# A nanobody against a Natronincola LexA DNA-binding domain protein

The target is a LexA DNA binding domain-containing protein from Natronincola.

Target sequence: MGNGKLSILRAIEKYIRENGFNPTVGEVCRSLSIYSPNKVHSYLNQLEVLGIIEKQEIFQRGAMKITDKGREVIRAYEIIG

Starting nanobody: QVQLQESGGGVVGPGGSLRLACAFSGRLFSYVVLAWFRQTPGEERDFVAAIVTLLGTTSYGDFVEGRFTITRDNAKNTVNLQMNFLKPEDTADYYCAAVKFDRLLRAQIYWGQGTQVTVSS

Here is the predicted structure of the unmutated complex.
Amino acid sequence: MGNGKLSILRAIEKYIRENGFNPTVGEVCRSLSIYSPNKVHSYLNQLEVLGIIEKQEIFQRGAMKITDKGREVIRAYEIIG
Amino acid sequence: QVQLQESGGGVVGPGGSLRLACAFSGRLFSYVVLAWFRQTPGEERDFVAAIVTLLGTTSYGDFVEGRFTITRDNAKNTVNLQMNFLKPEDTADYYCAAVKFDRLLRAQIYWGQGTQVTVSS
Repeated sequence: MGNGKLSILRAIEKYIRENGFNPTVGEVCRSLSIYSPNKVHSYLNQLEVLGIIEKQEIFQRGAMKITDKGREVIRAYEIIG
Repeated sequence: QVQLQESGGGVVGPGGSLRLACAFSGRLFSYVVLAWFRQTPGEERDFVAAIVTLLGTTSYGDFVEGRFTITRDNAKNTVNLQMNFLKPEDTADYYCAAVKFDRLLRAQIYWGQGTQVTVSS
């Protein structure tokens, strides 16, 4: 199954690695141009409900932080390939 | 402390099907990965299939070639492996496994006792 949630999670992780800070929803949308903004929002909500990401409000900048549980999911995909 | 028990192994002819089940004593969502491996005598365990619990995505070893399907049944607290179009080379002991990570993100793997699958020519 193509997993849009996994694609979103990997995009957030890549953004943090490359930029050193958490992305906003808009920044995630631009990095995943093949998904509509509505689709990206839907996947982000699903990841948040699962506890994989959480919202971070800093200076009214709504960013997406990967949780400890989210890092375990990323690690799982690294070991299973 | 964690108990995993496989069942459903047996003897089947080439082209046949078997369905393996792994019963867990703990909650399936306590583990990040649920998986099946297989082993023939004198060889290391081969990866068969895995499911990432929170996302539900699956992964399969190359030799599976679309013939096997891993699923989980949260109500029965089991992980299953449907095996179709079985070949003699699928003969092996099949093990279920569950994976957690410690605080250092090191894998902690819990193994079942195994169930034998024999595909006789």

Numbering is sequential along each chain. The nanobody sits mainly against the target's C-terminal helix. In CDR1, Val32 and Val33 meet target Glu72 and Ala76. CDR2 covers a largely hydrophobic patch including target Leu6, Ile52, Val73 and Tyr77, while Phe101 and Leu105 of CDR3 lie along the helix.

All structures and outcomes here come from computational predictions of the interface, not from measurement. Each step modifies the best design so far, called the reference.

## 1. V32T + L55I

Following V32T + L55I, the target is predicted to be bound better than by the starting design. Binder Thr32 only grazes target Glu72, where valine packed. Ile55 keeps target Val73 and Tyr77 but loses Lys5, Leu6 and Ile52. These thinner contacts do not explain the gain, and neither substitution can be credited alone. Both are carried forward.

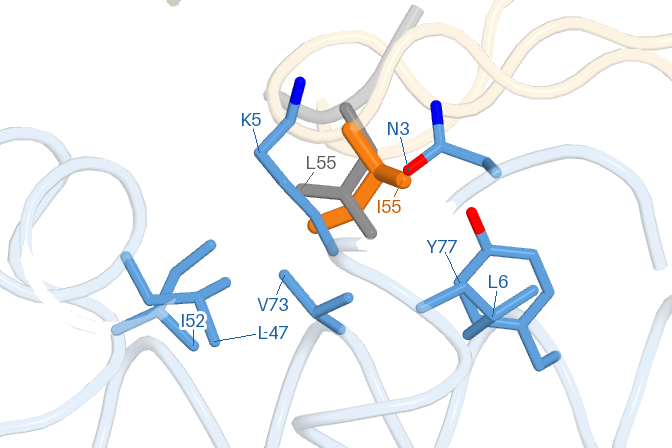
L55I near target Leu6, Val73 and Tyr77, with the old side chain gray, the new one orange and target residues blue. The close-ups each come from a single predicted structure, whose polar contacts are dashed; the text goes by what most predictions agree on, which may be fewer bonds.

## 2. L105I

With L105I, the binder is expected to bind worse. Binder Leu105 packs against target Glu72 and makes a backbone hydrogen bond to Arg75, whereas the variant cannot be placed reliably. Isoleucine branches closer to the backbone and may disturb this part of CDR3. Leucine stays.

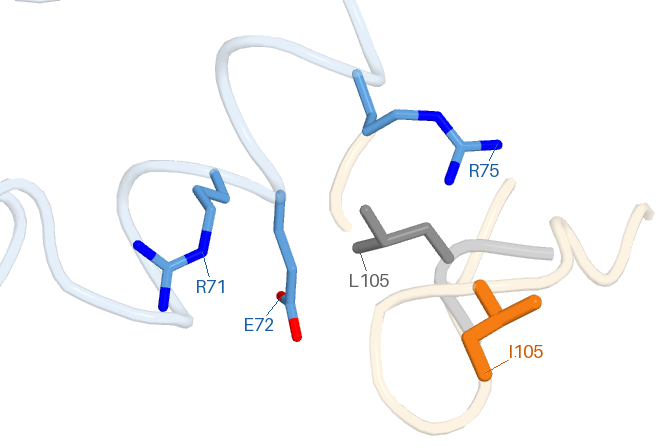
L105I beside target Glu72 and Arg75.

## 3. T57K

T57K is predicted to reduce affinity. Binder Thr57 both packs against and hydrogen-bonds to target Tyr77, but the lysine variant's placement is uncertain. A long, positive side chain may be unwelcome near target Lys5. The reference is unchanged.

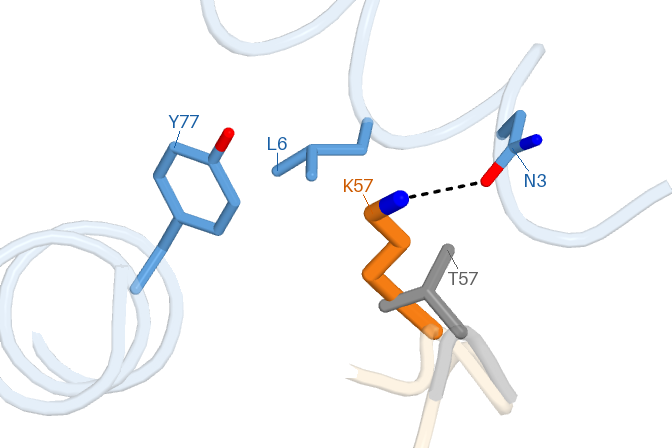
T57K with target Asn3, Leu6 and Tyr77.

## 4. I55S

The computed affinity for I55S falls far below the reference. Binder Ile55 rests on target Val73 and Tyr77, and serine yields no dependable model. Small and polar, it probably cannot cover this patch as leucine and isoleucine do. It is discarded.

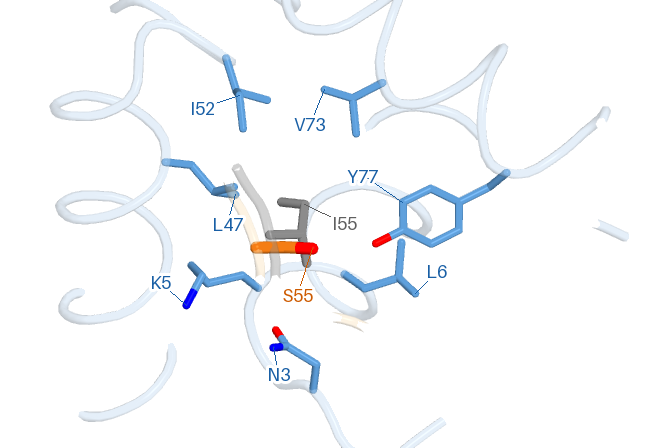
I55S laid onto the earlier pose, near target Val73 and Tyr77.

## 5. A50L + V52L + T57D

With A50L + V52L + T57D, the binder outperforms the reference in prediction. Leu50 packs against target Tyr77 and Ile80, where alanine only brushed Ile80. Leu52 adds target Leu6 and Val73 to its Tyr77 contact. Asp57 leaves Tyr77 for target Asn3, Lys5 and Leu6, hydrogen-bonding to the backbone of the latter two. Aspartate often suits the start of a helix, where backbone NH groups lack partners.

Binder Phe37 and Phe47 also reach Ile80, although Ile55, Phe101 and Leu105 give up some packing. The credit belongs to the trio, which is kept.

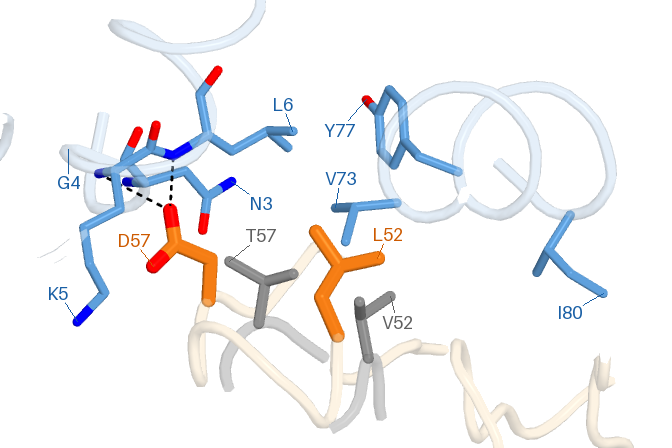
T57D and V52L among target Asn3, Lys5, Leu6, Val73 and Tyr77.

## 6. F101Y

For F101Y, the prediction is much poorer binding. Binder Phe101 lies across target Glu72, Arg75 and Ala76. The variant has no trustworthy pose, but there may be neither room nor a partner for the added hydroxyl. Phenylalanine stays.

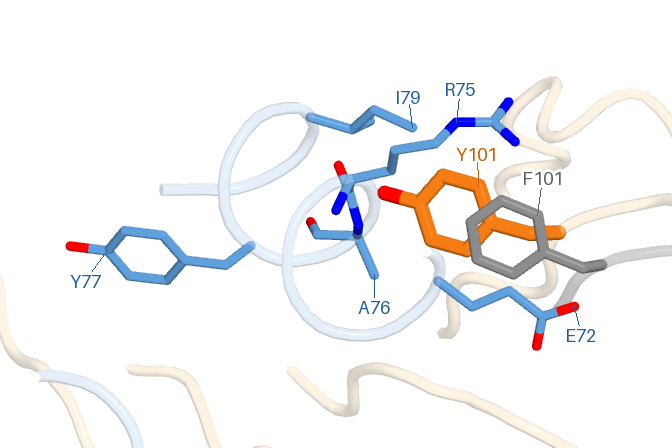
F101Y laid onto the earlier pose, beside target Glu72, Arg75 and Ala76.

## 7. Q108T

Following Q108T, the target should be bound better than by the reference, according to the model. Neither side chain touches the target consistently, but binder Leu105 regains its packing against target Glu72. The effect may be indirect, through the shape of CDR3. Thr108 joins the reference.

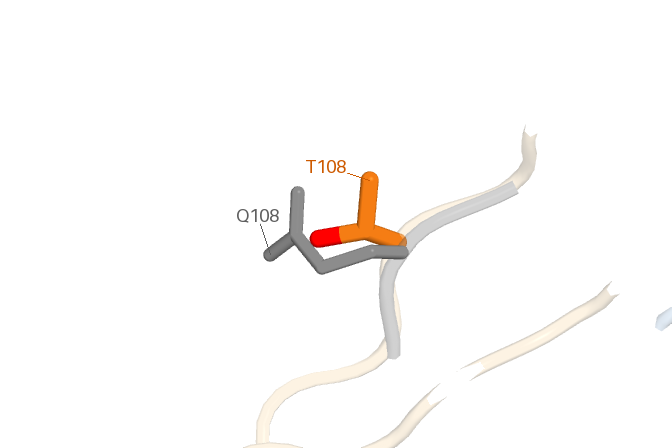
Q108T, with no target residue close enough to draw.

## 8. A107I

If A107I is made, the binder is predicted to bind far worse. Binder Ala107 only skims target Ile79, and with isoleucine the complex is not confidently modelled. Crowding is a plausible cause, since a light contact need not mean spare room. Alanine remains.

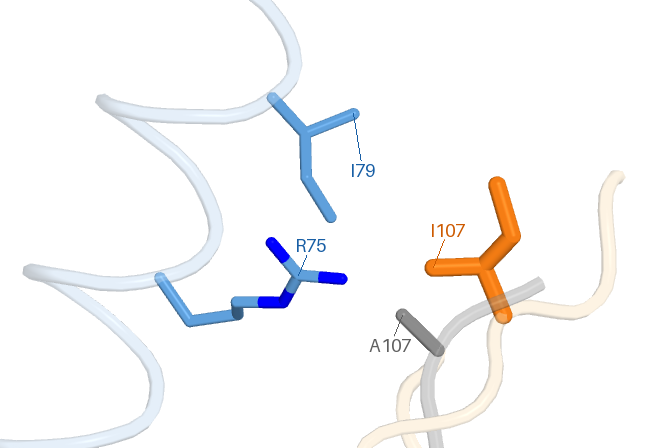
A107I near target Arg75 and Ile79.

## 9. A35Y + S59H

A35Y + S59H is computed to reduce affinity sharply. Binder Ala35 and Ser59 make faint contact with target Ile80 and Tyr77, respectively, and the variant has no reliable placement. Either new ring could be too bulky. Neither is kept.

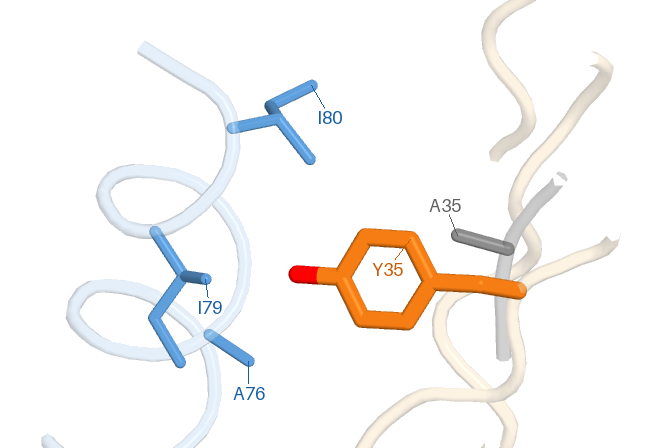
A35Y near target Ala76, Ile79 and Ile80.

## 10. F101K

Predicted affinity for F101K shows a large decline from the reference, and the pose is uncertain. Lysine might seem a partner for target Glu72, but it also brings positive charge near Arg75 and removes the flat ring covering Ala76. As with tyrosine, the site appears to resist added polarity. Binder Phe101 is retained.

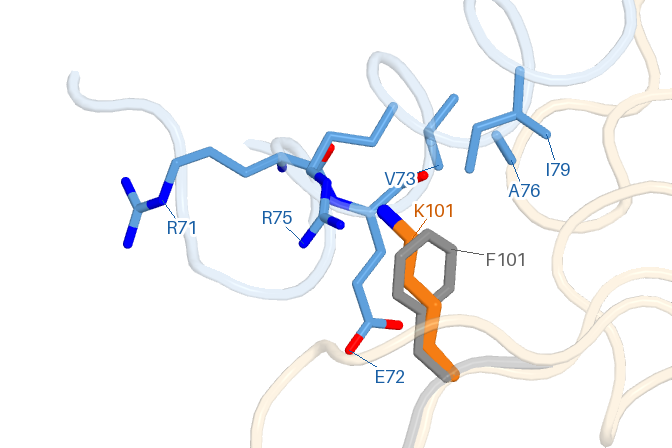
F101K laid onto the earlier pose, near target Glu72, Arg75 and Ala76.

## 11. L54I + D57Q + D102N

With L54I + D57Q + D102N, the modelled binder falls far short of the reference. Binder Leu54 packs against target Ile52, Lys69 and Val73, and Asp102 grazes Glu72. Asp57 by now adds a salt bridge with target Lys5 to its hydrogen bonds. Neutral glutamine cannot form that bridge, but with three changes and no credible pose, the cause stays open. All are dropped.

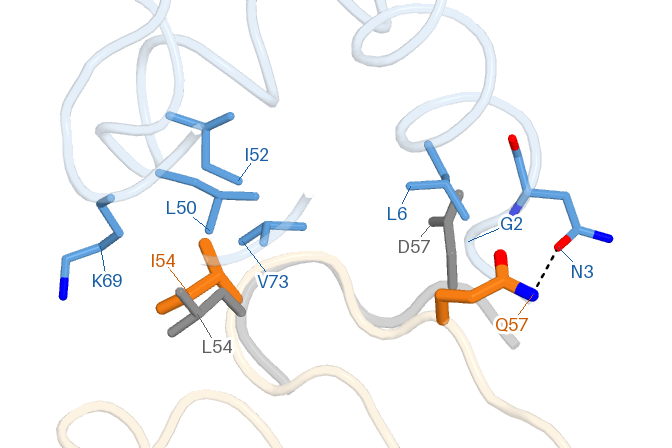
D57Q and L54I near target Asn3, Leu6, Ile52, Lys69 and Val73.

## 12. V33A

For V33A, the prediction is improved binding. Binder Val33 packs against target Ala76 and Ile80, whereas alanine just brushes Ala76. Meanwhile, binder Phe47 gains contact with target Gly81. The smaller side chain may let the helix settle against neighbouring binder residues. Ala33 is carried forward.

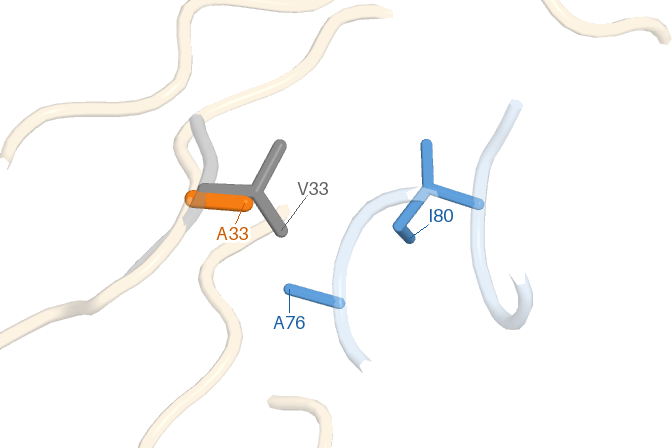
V33A facing target Ala76 and Ile80.

## 13. L54W + I55L

Following L54W + I55L, the target is predicted to be bound about as well as by the reference. Binder Trp54 keeps target Val73 but trades Ile52 for Lys69. Ile55 in the reference packs against target Lys5, Leu6, Ile52 and Val73, with a backbone hydrogen bond to Lys5. Leucine preserves all this and adds Leu47. Binder Leu52 and Ile109, however, lose target Tyr77 and Ile79, respectively, so gains and losses may cancel. The reference stands.

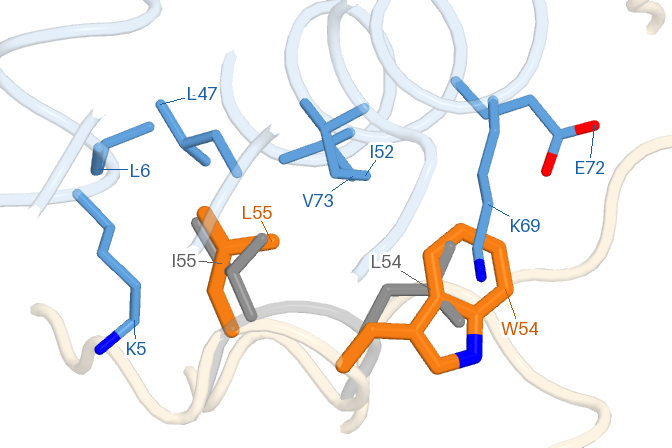
I55L and L54W near target Leu6, Leu47, Ile52, Lys69 and Val73.

## 14. L50F

With L50F, the binder is expected to bind worse. Phe50 keeps target Tyr77 and Ile80 and adds Gly81. Despite gains elsewhere, binder Phe47 loses Gly81, Leu52 loses Tyr77 and Leu54 loses Val73. The larger ring seems to displace its neighbours, so leucine stays.

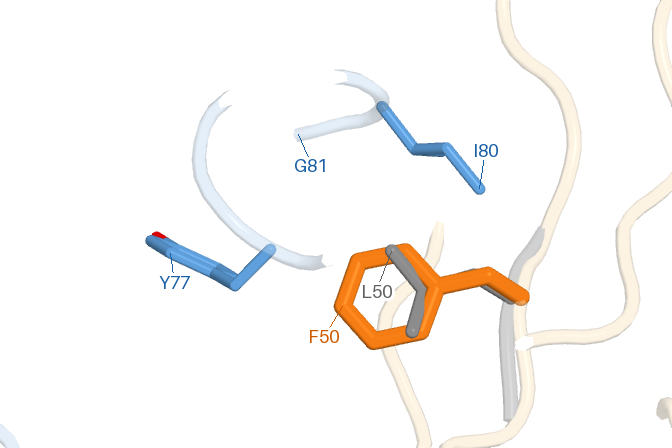
L50F against target Tyr77, Ile80 and Gly81.

## 15. T32N

T32N is predicted to lower affinity. Binder Thr32 now hydrogen-bonds to target Glu72 and packs against Glu72, Val73 and Ala76. Asparagine keeps only the hydrogen bond, and other contacts shift in both directions. Threonine's compact, partly nonpolar shape probably matters, and it is retained.

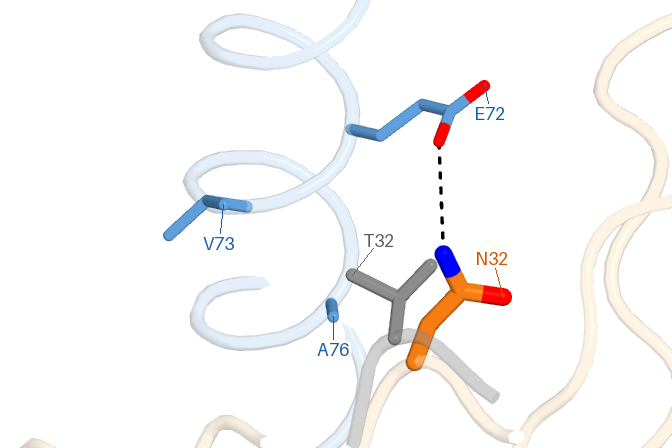
T32N beside target Glu72, Val73 and Ala76.

## 16. L52H + L54N + F101I

Computed affinity for L52H + L54N + F101I drops far below the reference, with no dependable pose. The binder's two leucines, which cover target Leu6, Ile52, Val73 and Tyr77, become polar, and the ring over Glu72, Arg75 and Ala76 disappears. Any of these could be responsible, and none is kept.

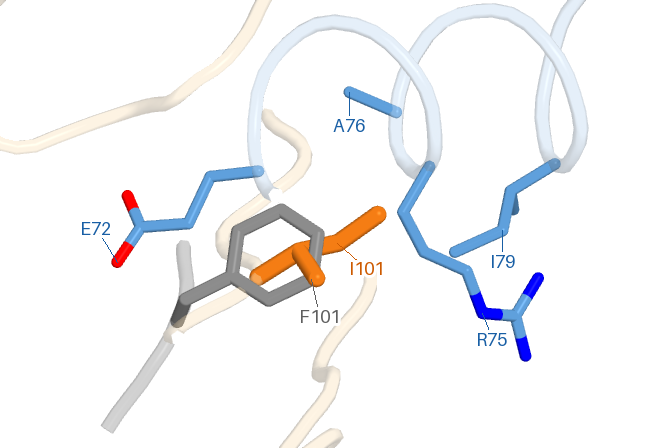
F101I laid onto the earlier pose, near target Glu72, Arg75 and Ala76.

## What this target wants

The best design is the one from step 12, carrying V32T + V33A + A50L + V52L + L55I + T57D + Q108T. Its interface is confidently modelled, and it is predicted to bind far better than the starting design.

Final nanobody: QVQLQESGGGVVGPGGSLRLACAFSGRLFSYTALAWFRQTPGEERDFVALILTLIGDTSYGDFVEGRFTITRDNAKNTVNLQMNFLKPEDTADYYCAAVKFDRLLRATIYWGQGTQVTVSS

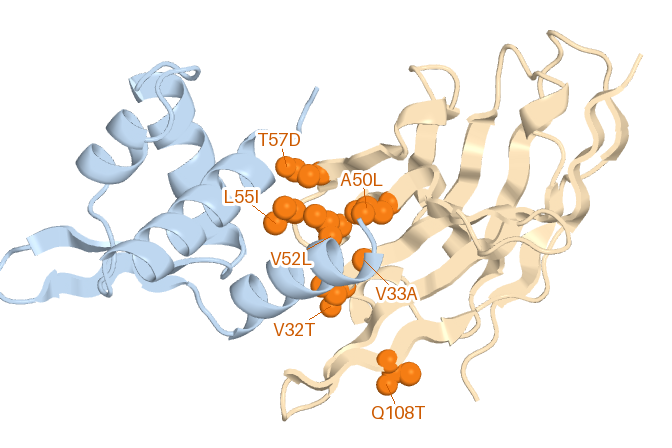
The final complex, with the target pale blue, the binder pale orange and side chains that differ from the start as orange spheres.

The predictions favor a hydrophobic CDR2, with binder Leu50, Leu52, Leu54 and Ile55 covering target Leu6, Ile52, Val73, Tyr77 and Ile80. Framework Phe37 and Phe47 also enclose Ile80. At the edge, they favor a short acidic side chain, binder Asp57, which meets the charge and backbone of target Lys5.

Along the C-terminal helix, they favor binder Thr32 for combined hydrogen bonding and packing, Phe101 across target Glu72, Arg75 and Ala76, and Leu105 against Glu72. Alanine suits binder positions 33 and 107, and Thr108 appears to help indirectly.

The predictions argue against serine at binder position 55, lysine at 57, tyrosine or lysine at 101, asparagine at 32, phenylalanine at 50 and isoleucine at 105 or 107. Near the end of the target's helix, they favor a close fit over extra bulk.